# Reshaping an antibody against an RNA polymerase alpha C-terminal domain protein

The target was an RNA polymerase alpha subunit C-terminal domain-containing protein, or possibly one domain of it.

Target sequence: MTTSSKNKRTCSQGHTYYKSSDCPTCPICEQDLKPENGFLSLLSAPARRALENHGITTLQELSNYSEKDILKFHGMGPASLPKLRTALEARGLSFKE

The site combined two helical stretches with their adjoining loops. The binder was an antibody Fv, whose heavy chain (HC) and light chain (LC) are each numbered sequentially here. Residues without a chain label belong to the target.

Starting design: VH: QVQLQESGPGLVKPSETLSLTCTVSGFSVTKHTWHWVRQAPGKGLEWLGVIYLDGATNYNTPFTSRLTISVDTSKNQFSLKLSSVTAADTAVYYCARSKNLYLDHWGQGTLVTVSS VL: EIVLTQSPDFQSVTPKEKVTITCRASQSINTNLHWYQQKPDQSPKLLIKHASKLESGIPSRFSGSGSGTDFTLTINSLEAEDAATYYCQQGYGLPVTFGQGTKLEIK

A model of the two together, with the target as the first chain:
């Protein structure tokens, strides 16, 4: 639990957030590298765009689709599936049955 | 058989921290995704948050500043701490396991009353 | 946040009747809609997952249908033991949300 000493910060990417210290780490930028969103960096550009164009930016959102559904997306090839499956499993998720 | 059992004080004073533990048996706490859900008397179900296998958490918006969910792997438990409670936090608290965000196993629930 | 609206809020029914409960989502959630039964003083129990898949151990008189925004839970030939409150729940996005509940009572 943090006290009223929290301060508003703006990072080099333009994100605003609140911290109770002078920590240089932006939580929004770190979120792109965290398991929730970082899996997108594992993909080729076409595969990443395929997911983003369908509104899939988190592992939780990804888990709502079957592998068959994912392969129907333009730009998505079967080479991406093992990477996605591993990312889901690391969080304790899986593709839709 | 997977079983979940909530435990903790049934009475908490206003402004204090509500602390509950869910003991998991029949399965490892490190292999699934775990949730807390509550239900005020006579009301519907309210999702509080989730902790994932990798330790990441996601909390429902009204609770982001007051809620902490954590795991104790040595005791096969996960827990909830809700700070700065008021009478509005009086509810039955359930722990639950999810599989692709459907909640297939629930604890029996424990009533927590916030009163002076 | 994805809002789920159930209908009706309450229904008084006699045994053997067919009962239909609806759940409407504020946006498309594909088939990521799940149904729970909660009897008085009990925890919720999963009935239907993924809109239409019956959970193991649940009587076949329960069924679910729908995709997108409109979903239905059907109890074909109601039993007295089915008196309970029923909730829909979406697993499409975070936060996880539930419908407001539909209470079924026996006449």
């Amino acid at each position: 639990m943090t006290t009223s000493s929290k301060n508003k910060r703006t990072c080099s990417q333009g994100h605003t957030y609140y911290k109770s210290s002078d920590c240089p780490t932006c939580p929004i930028c770190e979120q792109d590298l965290k398991p929730e969103n970082g899996f997108l960096s594992l993909l080729s550009a076409p595969a990443r765009r395929a997911l983003e164009n369908h509104g899939i930016t988190t592992l939780q959102e990804l888990s709502n689709y079957s592998e068959k559904d994912i392969l129907k997306f333009h730009g998505m090839g079967p080479a991406s599936l093992p990477k996605l499956r591993t990312a889901l499993e690391a969080r304790g998720l899986s593709f839709k049955e | 058989q997977v079983q979940l059992q909530e435990s903790g004080p049934g009475l908490v004073k206003p402004s204090e921290t509500l602390s509950l533990t869910c003991t998991v048996s029949g399965f490892s706490v490190t292999k699934h995704t775990w949730h807390w859900v509550r239900q005020a008397p006579g009301k519907g179900l309210e999702w509080l948050g989730v902790i994932y296998l990798d330790g990441a958490t996601n909390y429902n918006t009204p609770f982001t500043s007051r809620l902490t969910i954590s795991v104790d792997t040595s005791k096969n438990q996960f827990s909830l701490k809700l700070s700065s409670v008021t009478a509005a936090d009086t509810a039955v608290y359930y722990c639950a396991r999810s599989k692709n965000l459907y909640l297939d196993h629930w604890g029996q629930g424990t009533l927590v009353t916030v009163s002076s | 946040e994805i809002v789920l609206t159930q209908s009706p809020d309450f229904q008084s029914v006699t045994p053997k009747e067919k009962v239909t409960i609806t759940c409407r989502a504020s946006q498309s959630i594909n088939t990521n809609l799940h149904w729970y039964q909660q009897k008085p003083d009990q925890s919720p129990k999963l009935l239907i997952k993924h809109a239409s898949k019956l959970e193991s151990g649940i009587p076949s008189r329960f069924s679910g249908s729908g995709s997108g925004t409109d979903f239905t839970l059907t109890i074909n030939s109601l039993e007295a033991e089915d008196a309970a409150t029923y909730y829909c729940q979406q697993g499409y996005g975070l936060p996880v949300t539930f419908g407001q509940g539909t209470k079924l009572e026996i006449k």

At the outset, HC Y52 hydrogen-bonded to Q60 and lay against R91. HC L53 made a backbone hydrogen bond with R91, and HC D54 formed a salt bridge to it. HC N100 hydrogen-bonded to the loop at S94 and F95, while the light chain met Q60, N64 and K96.

All structures and effects on binding described here were computed, not measured. Each variant was compared with its parent, the best design up to that point.

## 1. HC Y52->L and LC Y92->R

This pair of substitutions scored below the starting design. HC Y52 had spanned Q60 and R91, and LC Y92 had rested on N64. Leucine cannot supply tyrosine's side-chain hydrogen bond, but the variant could not be placed reliably on the target, so the cause remained open.

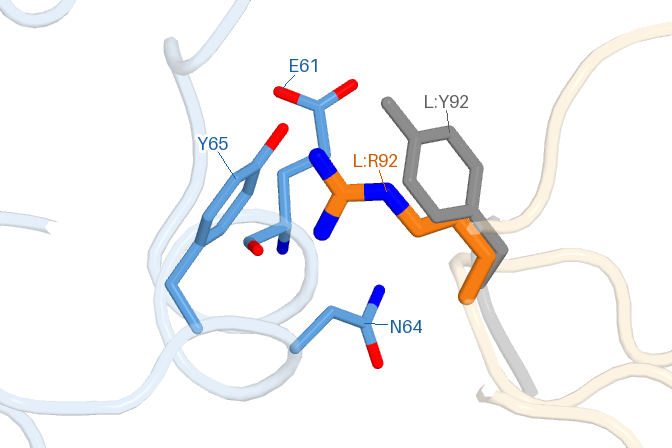
LC Y92->R overlaid on the parent's pose near E61, N64 and Y65, with the old side chain gray, the new one orange and target residues blue. The close-ups each come from a single predicted structure, whose polar contacts are dashed; the discussion ignores those that don't recur across predictions.

## 2. LC G91->L

Predicted affinity rose with LC G91->L, making this the new parent. Glycine in the third light-chain loop had only grazed Q60 and N64, whereas leucine packed against Q60, probably filling unused space. HC L101 moved its contact from Q60 to N64, HC Y52 gained packing on L93, and LC N32 hydrogen-bonded to K96.

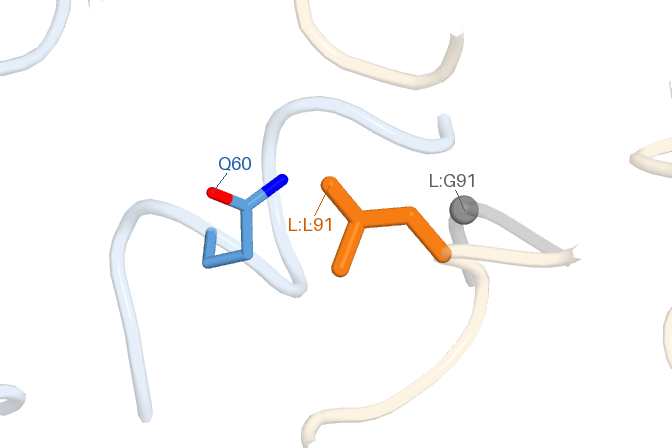
LC G91->L beside Q60.

## 3. HC Y52->W and HC L53->I

With these substitutions, predicted affinity fell sharply. The original neighbours in the second heavy-chain loop had held Q60 and the stretch from A90 to L93. No dependable binding arrangement emerged for the variant. The bulkier tryptophan may have fitted poorly, though its effect could not be separated from isoleucine's.

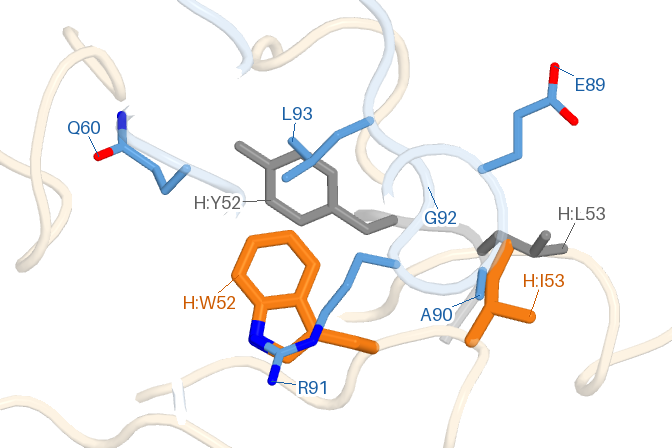
HC Y52->W and HC L53->I with Q60 and E89 through L93.

## 4. HC L101->S and LC S52->N

The variant scored far above the parent, and both substitutions were kept. HC L101 had packed on N64, while the smaller serine only skimmed Q60 and N64. Next door, HC N100 gained a hydrogen bond to the S63 backbone and lost one to S94. The LC N32 bond to K96 and LC Y92 packing on N64 also disappeared.

LC position 52 had no lasting target contact in either form. A smaller HC residue 101 may have let its loop settle, but the contacts did not explain so large a gain.

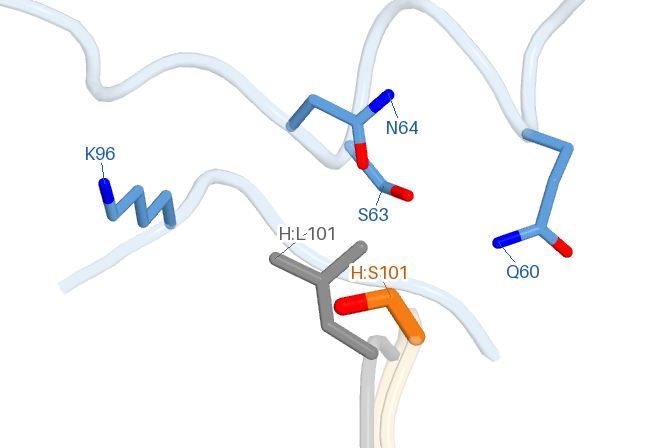
HC L101->S among Q60, S63, N64 and K96.

## 5. HC H32->Y, HC T33->N, HC S101->L and LC L91->R

Predicted affinity fell with this combination. HC N33 traded threonine's packing on L93 for hydrogen bonds to the R91 and G92 backbones. HC L101 lay against S63, LC R91 engaged Q60, and HC position 32 stayed out of steady contact.

The binder shifted, however, and HC Y52 lost its hold on Q60 and L93 while HC L53 lost its backbone bond to R91. The new contacts apparently did not repay those losses.

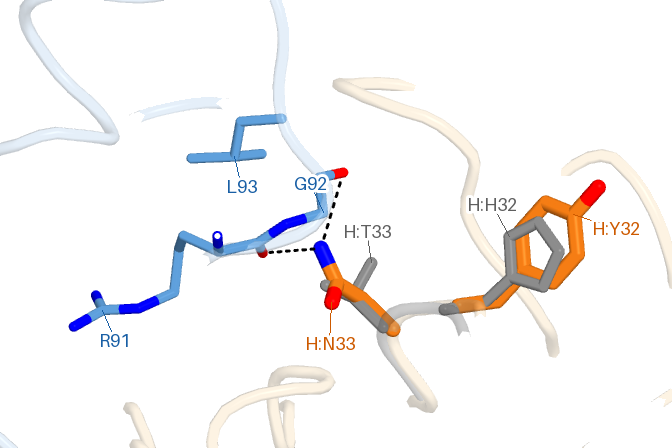
HC T33->N and HC H32->Y near R91, G92 and L93, with the parent overlaid on the new pose.

## 6. LC N32->H

On its own, LC N32->H scored below the parent. Asparagine had hydrogen-bonded to N64. Histidine bonded to that residue's backbone instead and packed against N64 and K96, while LC Y92 regained packing on N64. These added contacts offered no clear reason for the decline.

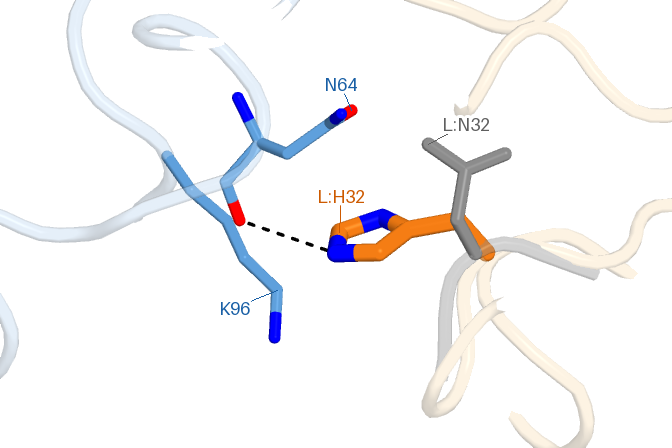
LC N32->H next to N64 and K96.

## 7. HC L53->G and HC S101->E

These substitutions lowered predicted affinity. Glycine kept the backbone hydrogen bond with R91 but gave up leucine's packing on R91 and G92. Glutamate hardly reached S63 and N64. Although HC D54 picked up contacts with A90, the lost nonpolar surface or the unpaired new charge may have cost more.

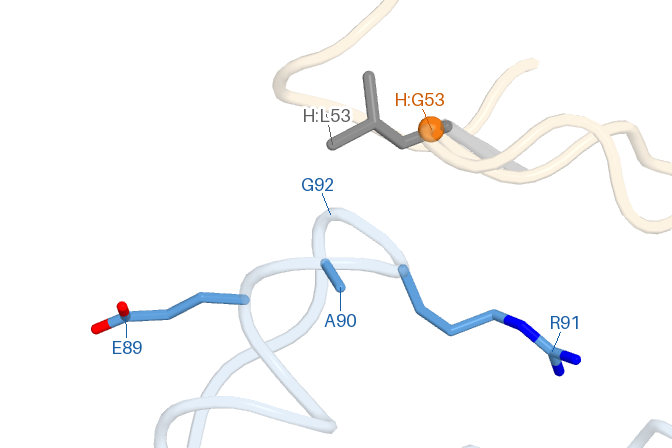
HC L53->G alongside E89, A90, R91 and G92.

## 8. HC Y52->F and LC L91->I

This variant scored far below the parent. Both original residues had contacted Q60, tyrosine through a hydrogen bond and leucine through packing. Phenylalanine lacks the hydroxyl, and isoleucine branches closer to the backbone. Disturbing both Q60 partners may have been costly, but the modelled complex was too uncertain to confirm that.

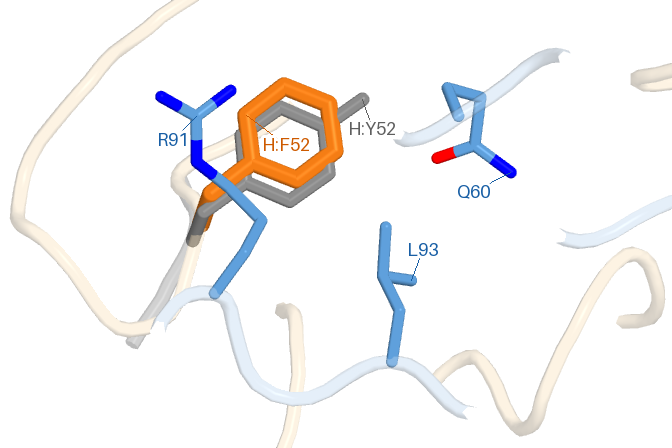
HC Y52->F on the parent's pose, with Q60, R91 and L93.

## 9. HC Y52->K and HC A56->L

A steep fall in predicted affinity followed these substitutions. Lysine replaced the ring lying on R91 and L93 with a flexible, positive side chain that arginine might repel. Leucine added bulk where alanine had just brushed R91. No trustworthy placement was found to test either explanation.

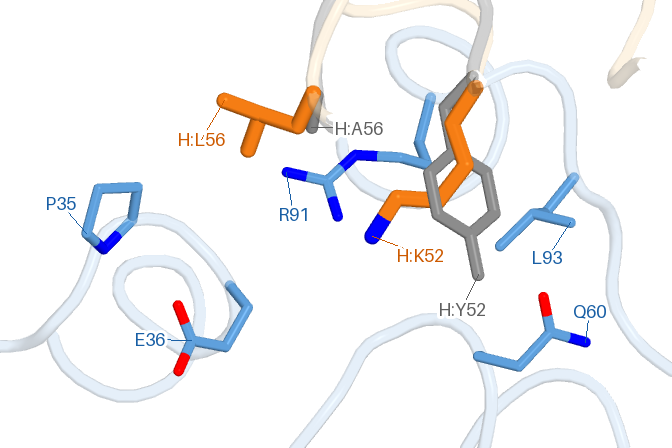
HC Y52->K and HC A56->L on the parent's pose, with P35, E36, Q60, R91 and L93.

## 10. HC L53->I and LC N30->R

The pair scored above the parent and was carried forward. HC I53 packed across A90, R91 and G92, though without leucine's backbone hydrogen bond. LC N30 had scarcely met Y65, but the longer arginine lay against it, hydrogen-bonded to the N64 backbone and formed a salt bridge with D69.

Either substitution could have driven the gain. Isoleucine's acceptance here suggested that tryptophan had been the greater problem in variant 3.

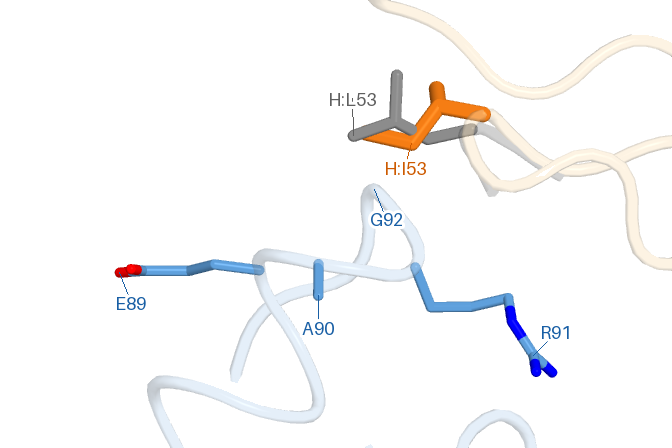
HC L53->I beside E89, A90, R91 and G92.

## 11. HC Y52->I and LC Y92->V

Predicted affinity fell a long way with these replacements. In the parent, HC Y52 had hydrogen-bonded to Q60, and LC Y92 to N64 and Y65. Short, branched hydrocarbons offer neither tyrosine's reach nor its hydroxyl, which may be why the variant had no convincing position on the target.

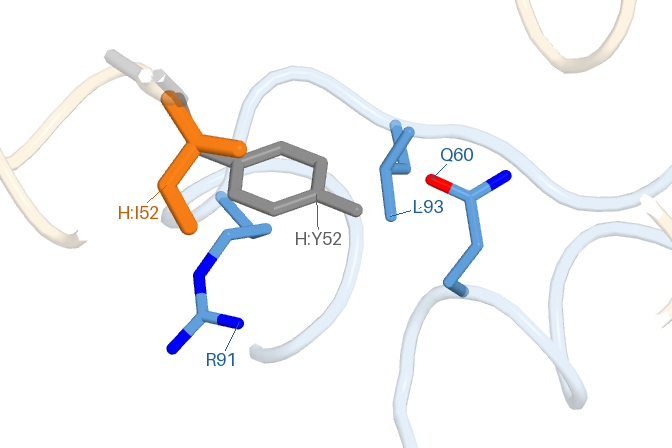
HC Y52->I overlaid on the parent's pose near Q60, R91 and L93.

## 12. HC N100->D and LC L94->R

Together, these scored far below the parent. HC N100 had hydrogen-bonded to Q60 and the backbones of S63 and S94, whereas aspartate kept only a glancing contact with Q60. Its side chain cannot donate a hydrogen bond, a plausible handicap beside backbone carbonyls.

LC R94 formed a salt bridge with E36 where leucine had lacked a stable contact. Meanwhile, HC Y52 lost packing on L93, and HC I53 on A90 and R91.

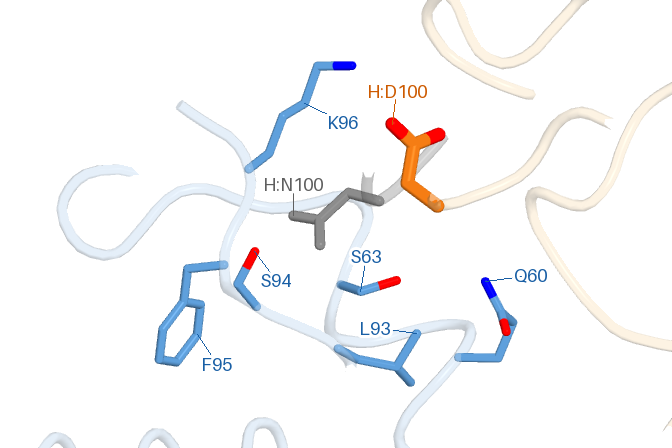
HC N100->D with Q60, S63 and L93 through K96.

## 13. HC Y52->W and HC D54->I

This pairing sent predicted affinity sharply down. Both original residues had packed on R91, with aspartate also pairing with its charge. Isoleucine cannot form that salt bridge, and tryptophan changes the ring's size and hydrogen-bonding geometry. The variant's own contacts could not be established.

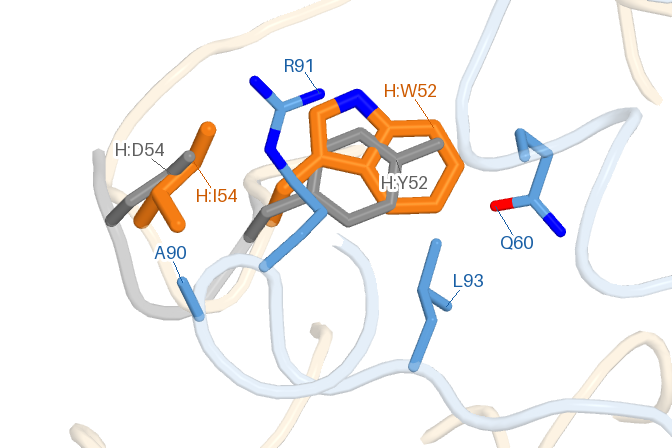
HC Y52->W and HC D54->I on the parent's pose, with Q60, A90, R91 and L93.

## 14. HC T33->E, HC Y52->F, HC D54->L and LC T31->K

The resulting design scored far below the parent. It lacked both the hydroxyl used at Q60 and the acid paired with R91. Lysine replaced a hydrogen-bond partner of K96 with a like charge, and glutamate replaced a threonine on the fringe of R91 and G92. Without a reliable complex, the blame could not be divided.

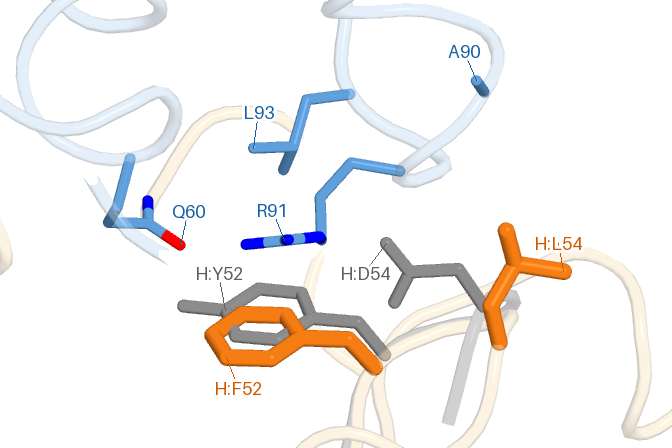
HC Y52->F and HC D54->L overlaid on the parent's pose beside Q60, A90, R91 and L93.

## 15. HC D54->Y, HC N100->S, LC H50->N and LC L91->V

Predicted affinity fell heavily for this set. The replaced residues had supplied, respectively, the R91 salt bridge, bonds to the S63 and S94 backbones, packing on K96 and packing on Q60. The lost charge and shorter side chains may have loosened several parts of the interface, but the binding geometry was unresolved.

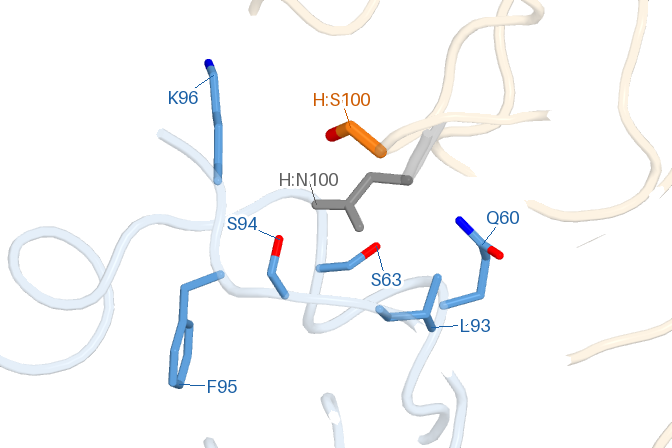
HC N100->S on the parent's pose, with Q60, S63 and L93 through K96.

## 16. HC Y52->F, LC R30->Y, LC Y92->H and LC L94->F

This combination scored far below the parent. It removed the HC Y52 hydroxyl and the LC R30 charge that had paired with D69, and altered the ring meeting N64 and Y65. LC L94 had made no persistent contact. The variant had no credible placement, leaving individual effects unknown.

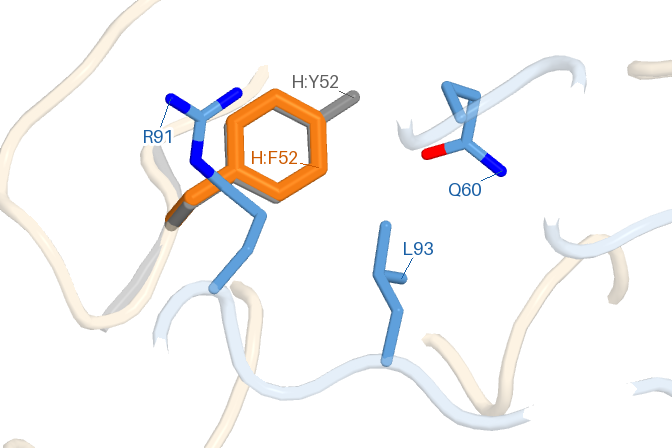
HC Y52->F superimposed on the parent's pose near Q60, R91 and L93.

## 17. HC T33->V, LC T31->D, LC N32->H and LC Y92->H

Predicted affinity rose with these substitutions, and all were kept. HC V33 packed on G92, which threonine had only grazed. LC D31 turned a hydrogen bond with K96 into a salt bridge. LC H32 exchanged a hydrogen bond to N64 for packing on N64 and Y65, while LC H92 largely withdrew from both.

HC N100 and HC S101 gained hydrogen bonds to S94 and N64, respectively, and LC R30 lost its bonds to N64 and D69. LC N32->H had lowered predicted affinity alone, so its new surroundings may have suited it better, or the other substitutions outweighed its cost.

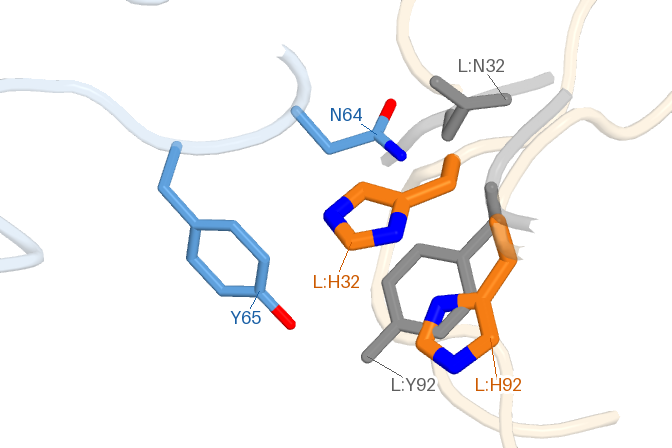
LC Y92->H and LC N32->H beside N64 and Y65.

## What the predictions favored

Variant 17 was the best design overall, with a confidently modelled interface and predicted affinity far above the start.

Final design: VH: QVQLQESGPGLVKPSETLSLTCTVSGFSVTKHVWHWVRQAPGKGLEWLGVIYIDGATNYNTPFTSRLTISVDTSKNQFSLKLSSVTAADTAVYYCARSKNSYLDHWGQGTLVTVSS VL: EIVLTQSPDFQSVTPKEKVTITCRASQSIRDHLHWYQQKPDQSPKLLIKHANKLESGIPSRFSGSGSGTDFTLTINSLEAEDAATYYCQQLHGLPVTFGQGTKLEIK

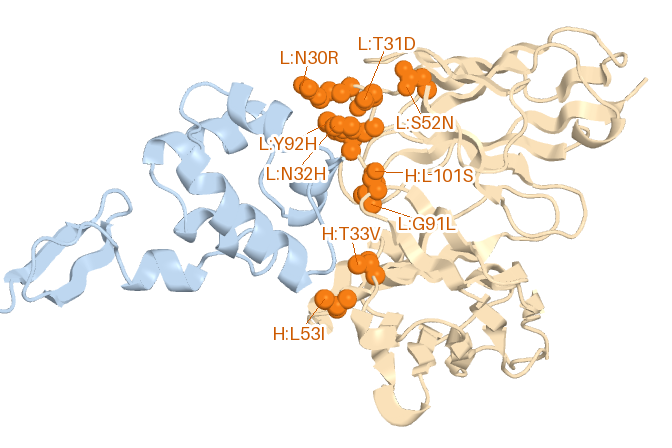
The final complex, with the target pale blue, the binder pale orange and side chains that differ from the start as orange spheres.

The predictions favored a heavy-chain grip around R91. HC Y52 supplied a ring for packing and a hydrogen bond to Q60, and HC D54 supplied the complementary charge. Nonpolar HC I53 covered A90 through G92, with its backbone bond to R91 present in the final complex, and HC V33 also touched G92.

In the middle of the site, the preferred residues were a neutral amide at HC N100 for the S63 and S94 backbones, a small polar serine at HC position 101, and leucine at LC position 91 against Q60. That leucine was the only gain demonstrated by a lone substitution. The best light chain also offered acidic LC D31 to K96, with packing from LC H50 on K96 and from LC R30 and LC H32 on Y65.

The predictions argued against replacing HC Y52, even with another aromatic, removing the HC D54 charge, exchanging the HC N100 amide or enlarging HC S101. Every such variant scored below its parent, though each carried other substitutions too. New hydrogen bonds and salt bridges did not raise predicted affinity when the heavy chain's hold on Q60 and R91 weakened alongside them.